The target is a DUF2442 domain-containing protein from Betaproteobacteria bacterium.

Target sequence: MGLSLERMPRRARRRLGPVIEDCRAEADYSLWLLFEDGLEGCVYLGDLVEIGDFSAWRDVDRFLEVSVDPDTGVVQWEDGIRLDPRALYKDLAARVLAALH

Starting minibinder sequence: QSALEFDPEMFKEIAEKEGGTPREMVKAVEKIFEENGIDSPEEKQEAYTSLIMFLSYYKELKAQQ

Predicted starting complex, target first:
């Protein structure tokens, strides 16, 4: 008599919404983003350098050390700045749509 | 409890009333954090994301003129 009770871990389903496939920070303070559905765009962040919570970016190497948290999908910097991939996607998608008019 | 939204219309309104420089915009957002008890990086991430997108969009539009 076989008995098979399996519970699959579902931690990946806690990361709802668009998934960033790749991102890269550049020395000109641009952040390039590529989402898994093909949406792609650049965000310029240089206007925030030296201001408040963003002041660590005075050192461009700190800005370049961006990562995507594999558990949450959040774009993050070591100094505590975190960007929400859902809001990034929403706003980039809106810019693409507006450009078609 | 009304939902606090960090959308482009809110940022346009801030720019018109307080001044639209990046420093002024960040200061306005920081005041909203303080007034609403928003303290953790996770709570701030939506607001900062929306602010960054607004500033980047505005700069992109200027470059097209």
């Amino acid at each position: 008599m076989g008995l098979s009770l399996e519970r699959m871990p579902r931690r990946a389903r806690r990361r709802l919404g668009p998934v960033i496939e790749d991102c890269r920070a550049e020395a000109d303070y641009s952040l390039w983003l590529l989402f898994e559905d093909g949406l792609e765009g650049c965000v310029y962040l240089g206007d925030l350098v030296e201001i408040g919570d963003f002041s660590a970016w005075r050192d461009v190497d700190r800005f370049l050390e961006v990562s995507v948290d594999p558990d949450t999908g959040v774009v993050q910097w070591e100094d505590g700045i975190r960007l929400d991939p859902r809001a990034l996607y929403k706003d980039l998608a809106a810019r693409v749509l507006a450009a078609l008019h | 409890q009304s939902a606090l939204e960090f959308d482009p219309e809110m940022f346009k309104e801030i720019a018109e009333k307080e001044g639209g420089t990046p420093r002024e915009m960040v200061k306005a957002v920081e005041k909203i954090f303080e007034e609403n008890g928003i303290d953790s990086p996770e709570e701030k991430q939506e607001a900062y994301t929306s602010l960054i997108m607004f500033l980047s969009y505005y700069k992109e539009l200027k470059a097209q003129q």

All structures and effects on binding described here are computed predictions, not laboratory measurements.

The first mutant changes I to E at position 52 and M to V at position 53, both in the binder's third helix, and is predicted to impair binding severely. In the starting design, I52 lies against the target's hydrophobic L45, L48, F54 and L83, while M53 reaches target V43, D91 and L92. The mutant cannot be placed reliably, so its contacts are unknown. Burying a carboxylate among nonpolar side chains is probably costly, and valine has less reach than methionine, but the two effects cannot be separated.

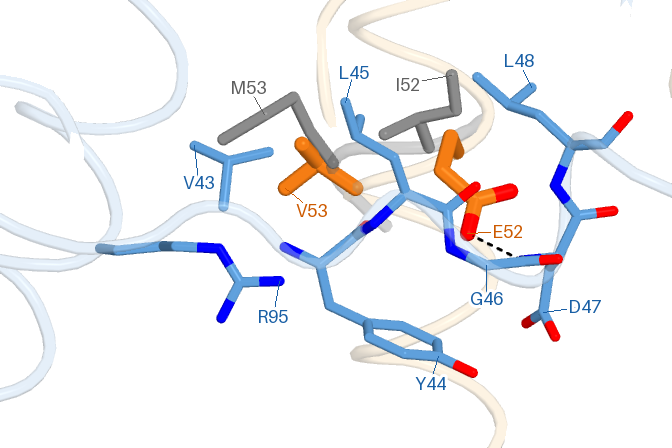
I to E at position 52 and M to V at position 53 near target V43, L45 and L48, with old side chains gray, new ones orange and target residues blue. Here and below, any dashes link polar atoms that lie close in one sampled model; the discussion ignores those that don't recur across predictions.

Changing R to I at position 23, P to N at position 41 and E to D at position 46 is predicted to impair binding. In the second helix, R23 rests against target I51, which isoleucine only grazes. In the third, N41 loses proline's faint contact with target G80 and R82, and D46 puts a negative charge near target D84. The contact of binder P22 with target D47 and the hydrogen bond from binder Q45 to target R82 also disappear. Lost packing and charge repulsion may both contribute, and the starting design is retained.

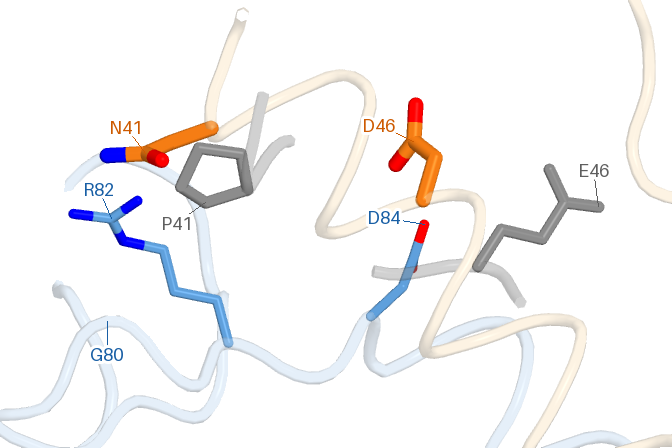
E to D at position 46 and P to N at position 41, with target G80, R82 and D84.

With S to Y at position 50 and I to F at position 52, the prediction is for sharply impaired binding. S50, in the third helix, originally just brushes target A87, and I52 occupies the hydrophobic patch. No dependable complex emerges for this mutant. Phenylalanine preserves the nonpolar character of position 52, so the likely difficulty is fitting one or both aromatic rings into the interface.

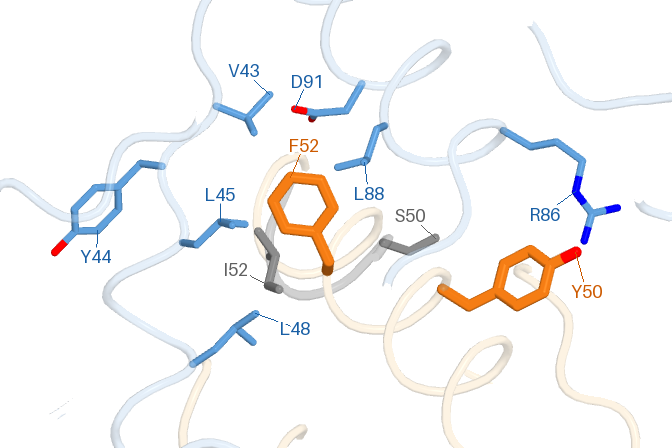
I to F at position 52 and S to Y at position 50, with target residues including L45, L48, L88 and D91.

A single mutation, P to L at position 41, is predicted to improve binding. Proline at this early position in the third helix hardly reaches target G80 and R82, whereas leucine settles against target D53 and G80. Binder Q45 adds a contact with target L83, and binder E30 no longer sits near the like charge of target D53. Leucine appears to cover more surface without bringing a charge to the acidic residue beside it. This mutant becomes the best design so far.

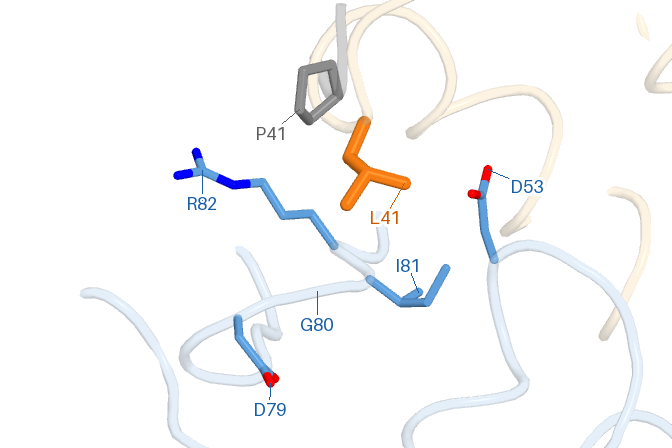
P to L at position 41, with target D53, D79, G80, I81 and R82.

The next mutant adds F to L at position 11, Q to M at position 45 and E to V at position 46, which together are predicted to improve binding. Position 11, in the first helix, has no lasting target contact with either residue. In the third helix, M45 lies against target V74, R82, L83 and D84 just as glutamine does, but its less polar side chain may suit the valine and leucine better. V46 makes fuller contact with target D84 than glutamate and removes a negative charge from its vicinity. No single mutation can be credited, and all three are carried forward.

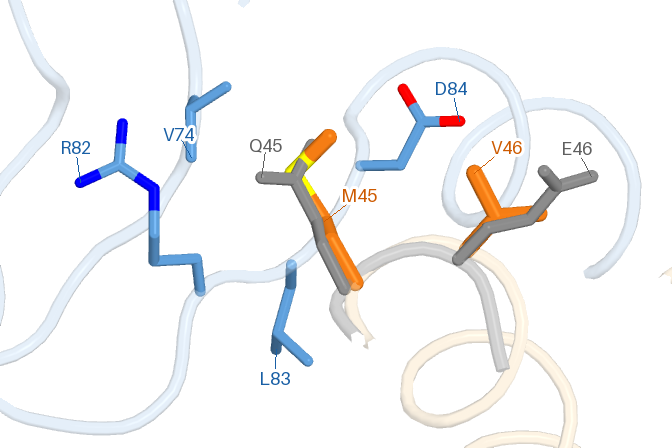
Q to M at position 45 and E to V at position 46, with target V74, R82, L83 and D84.

Predicted binding is essentially unchanged by P to R at position 8. Neither residue makes steady contact with the target from this site in the first helix. Binder T49 gains a contact with target D84, to no evident benefit, and the mutation is not kept.

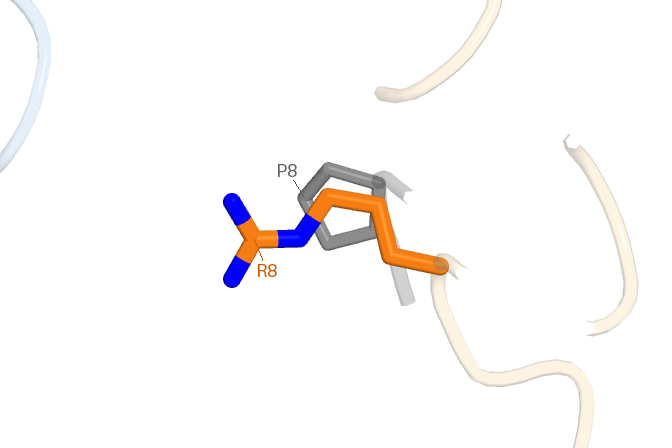
P to R at position 8, with no target residue close enough to be drawn.

Changing L to E at position 41 is predicted to impair binding greatly. Glutamate gives up leucine's contacts with target D53 and G80 and only skims target R82. The salt bridges from binder K44 to target D53 and from binder E42 to target R82 are lost. Binder R23 trades its contact with target I51 for a hydrogen bond to the backbone of target E50. An acidic side chain near target D53 plausibly unsettles this whole region, so L41 stays.

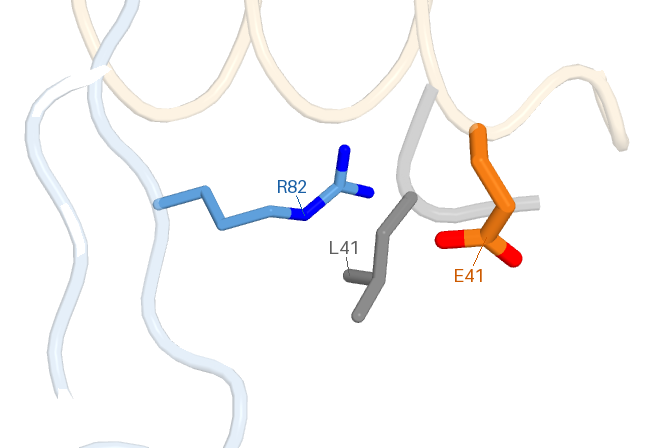
L to E at position 41 beside target R82, with the old binder superimposed on the new pose.

Pairing L to E at position 41 with K to R at position 59 is also predicted to impair binding, though less drastically. E41 again abandons target D53 and G80, and target D53 loses both its salt bridge with binder K44 and its hydrogen bond with binder Y48. Binder E42 switches from target R82 to R86. Late in the third helix, R59 retains lysine's contact with target Y44 and salt bridge with target D47, and lies more closely against D47. The damage probably stems from E41, and these contacts do not establish why it is smaller here.

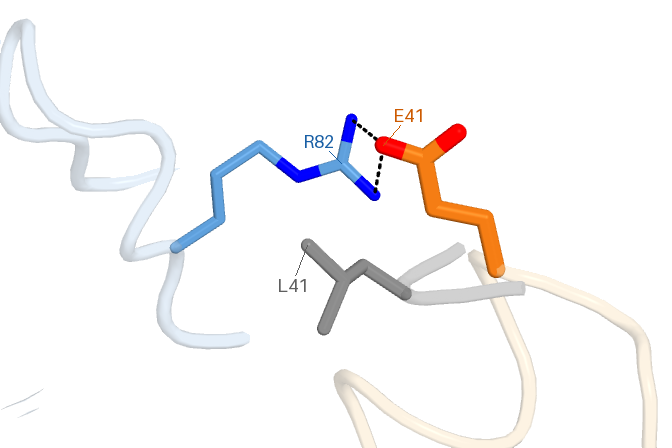
L to E at position 41 next to target R82, with the old binder overlaid on the new pose.

The mutation S to N at position 56, in the third helix, is predicted to impair binding heavily. In the best design so far, serine hydrogen-bonds to target R95. Asparagine bonds to the backbone of target Y44 instead, and the binder shifts, separating its R23, M45 and Y48 from target I51, V74 and I81, respectively. The short amide may satisfy its local partner only at the expense of packing elsewhere.

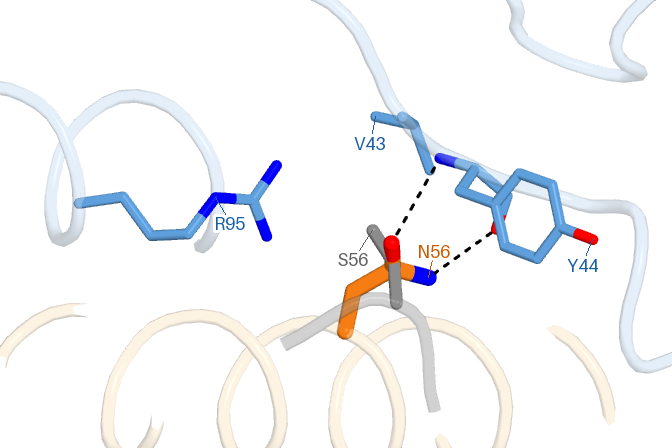
S to N at position 56, with target V43, Y44 and R95.

Three mutations in the third helix, L to Y at position 41, S to A at position 50 and M to F at position 53, are together predicted to impair binding. Y41 keeps leucine's partners and adds target I81, while A50, like serine, only grazes target D91. F53 covers the same target V43, L88, D91 and L92 as methionine, but rests against target R95 without the former backbone hydrogen bond. Binder V46 loses target D84, and binder E30 approaches target D53. The rings may fit less well despite their wider reach, although the contacts single out no cause.

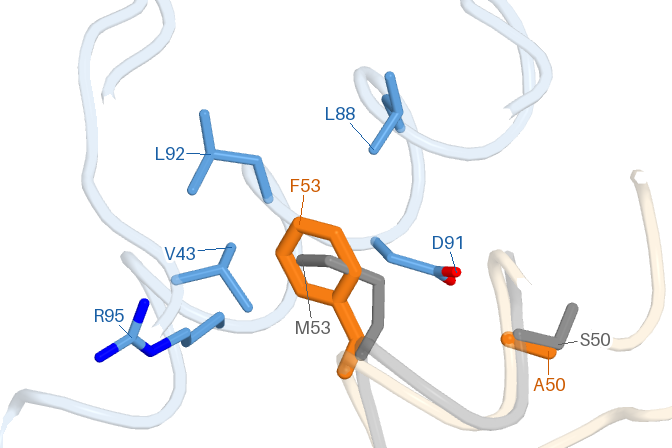
M to F at position 53 and S to A at position 50, with target V43, L88, D91, L92 and R95.

A mutant combining L to K at position 41, T to Y at position 49 and S to W at position 56 is predicted to impair binding severely. Its placement is too uncertain to assign contacts. It removes the leucine beside target D53 and G80, the serine bonded to target R95, and a mid-helix threonine that hydrogen-bonds to the backbone of target D84 and nestles against target A87 and L88. Large rings in place of two small side chains could hold the helix away from the target, and the lysine's share is unknown.

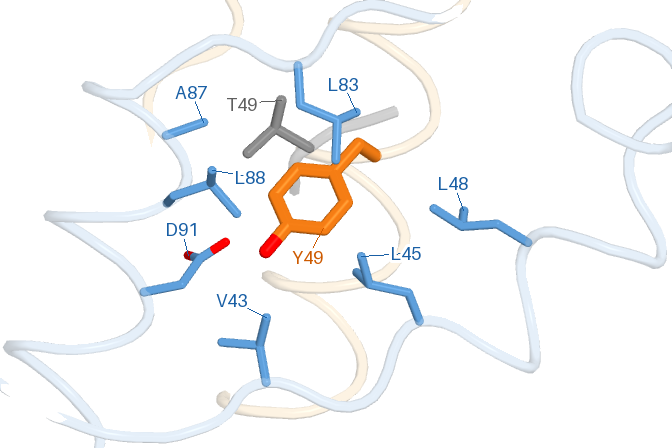
T to Y at position 49, with target residues including L83, A87, L88 and D91.

On its own, K to R at position 59 leaves predicted binding about the same. Both residues lie against target Y44 and form a salt bridge with target D47. Either long, positively charged side chain seems adequate, and lysine is retained.

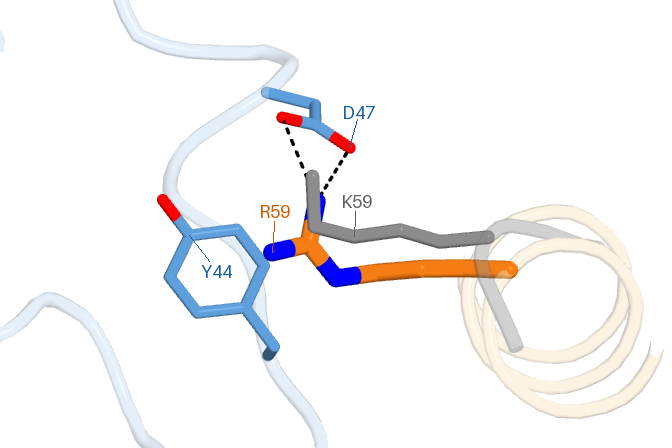
K to R at position 59, with target Y44 and D47.

The combination of E to R at position 34 and S to E at position 56 is predicted to improve binding. Position 34, in the second helix, has no persistent target contact before or after. E56 replaces serine's hydrogen bond to target R95 with a salt bridge, touches target V43 and bonds to the backbone of target Y44, although binder M53 loses target L88. Because asparagine also bonds to that backbone, glutamate's charge and length are the likelier advantages. A contribution from R34 cannot be excluded, and both mutations enter the best design so far.

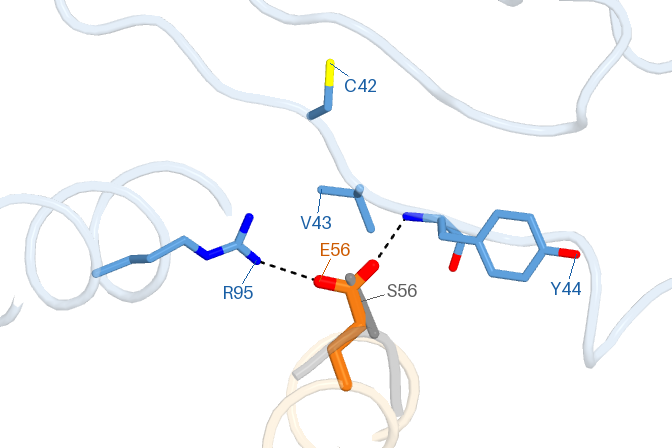
S to E at position 56, with target C42, V43, Y44 and R95.

Introduced into this updated design, P to R at position 8 is predicted to improve binding. Proline has no steady partner, while arginine now lightly touches target D91. Attraction between the opposite charges may help, but so faint a contact explains little, particularly as the same mutation is neutral in the earlier design. R8 is carried forward.

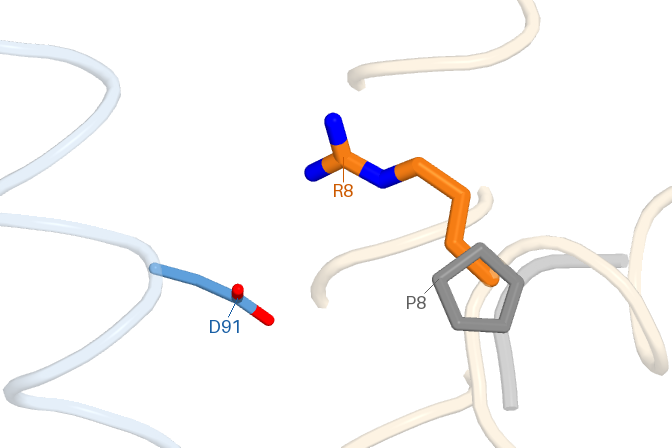
P to R at position 8, with target D91.

Changing K to N at position 44, in the third helix, is predicted to impair binding by a wide margin. Lysine forms a salt bridge with target D53, whereas the shorter, neutral asparagine finds no stable partner. Binder L41 also loses target D53, and the acidic binder E30 comes close to it. The lysine probably both balances this aspartate and helps hold the neighboring packing in place, and it is retained.

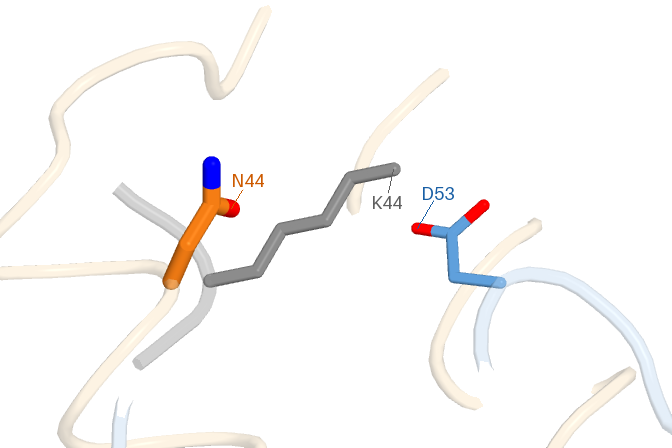
K to N at position 44, with target D53.

The mutation K to E at position 27 has little predicted effect on binding. Neither side chain engages the target steadily from this site in the second helix. Binder R23 gains a hydrogen bond to the backbone of target E50 and binder E30 nears target D53, changes that may offset each other or simply matter little. The mutation is not adopted.

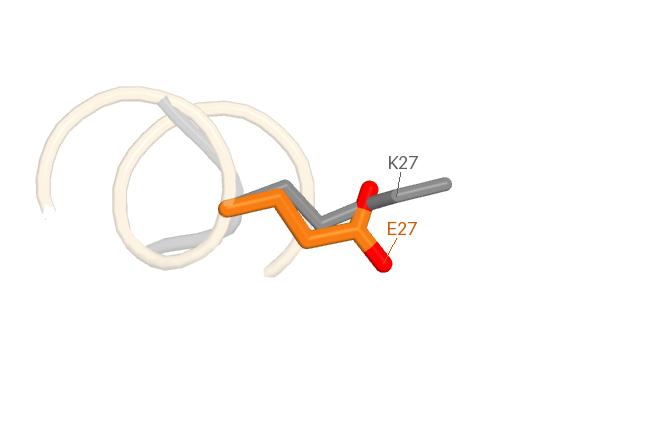
K to E at position 27, with no target residue near enough to be shown.

The best design overall carries R8, L11, R34, L41, M45, V46 and E56. It is predicted to bind much better than the starting design, and its interface is modeled with confidence.

Final sequence: QSALEFDREMLKEIAEKEGGTPREMVKAVEKIFRENGIDSLEEKMVAYTSLIMFLEYYKELKAQQ

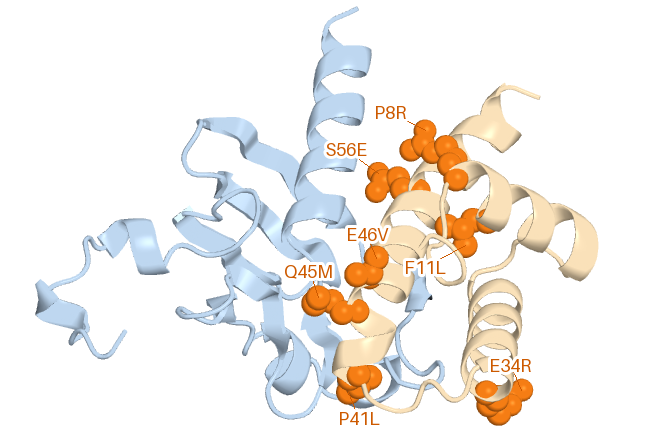
The final complex, with the target pale blue, the binder pale orange and side chains that differ from the start as orange spheres.

Against this target, the predictions favor a binder whose third helix lays aliphatic side chains along the surface. Binder I52 meets target L45, L48, F54 and L83, flanked by M53 against target V43 and L92 and by L55 against target L48. Leucine is preferred at binder position 41, and nonpolar M45 and V46 are favored as part of a joint change. The compact binder T49 bonds to the backbone of target D84, and binder Y48 bonds to target D53 while covering target F54 and I81. From the second helix, P22, R23 and V26 add contacts with target D47 and I51.

Around this core, the predictions favor complementary charges: lysine at binder position 44 for target D53, glutamate at 56 for target R95, and lysine or arginine at 59 for target D47. Arginine at binder position 8 helps only in the later design. They disfavor glutamate at binder position 41 and asparagine at 44 or 56. Acidic replacements at 46 or 52 and aromatic rings at 41, 49, 50, 52, 53 or 56 also warrant caution, although each appears only alongside other mutations in designs predicted to bind less well.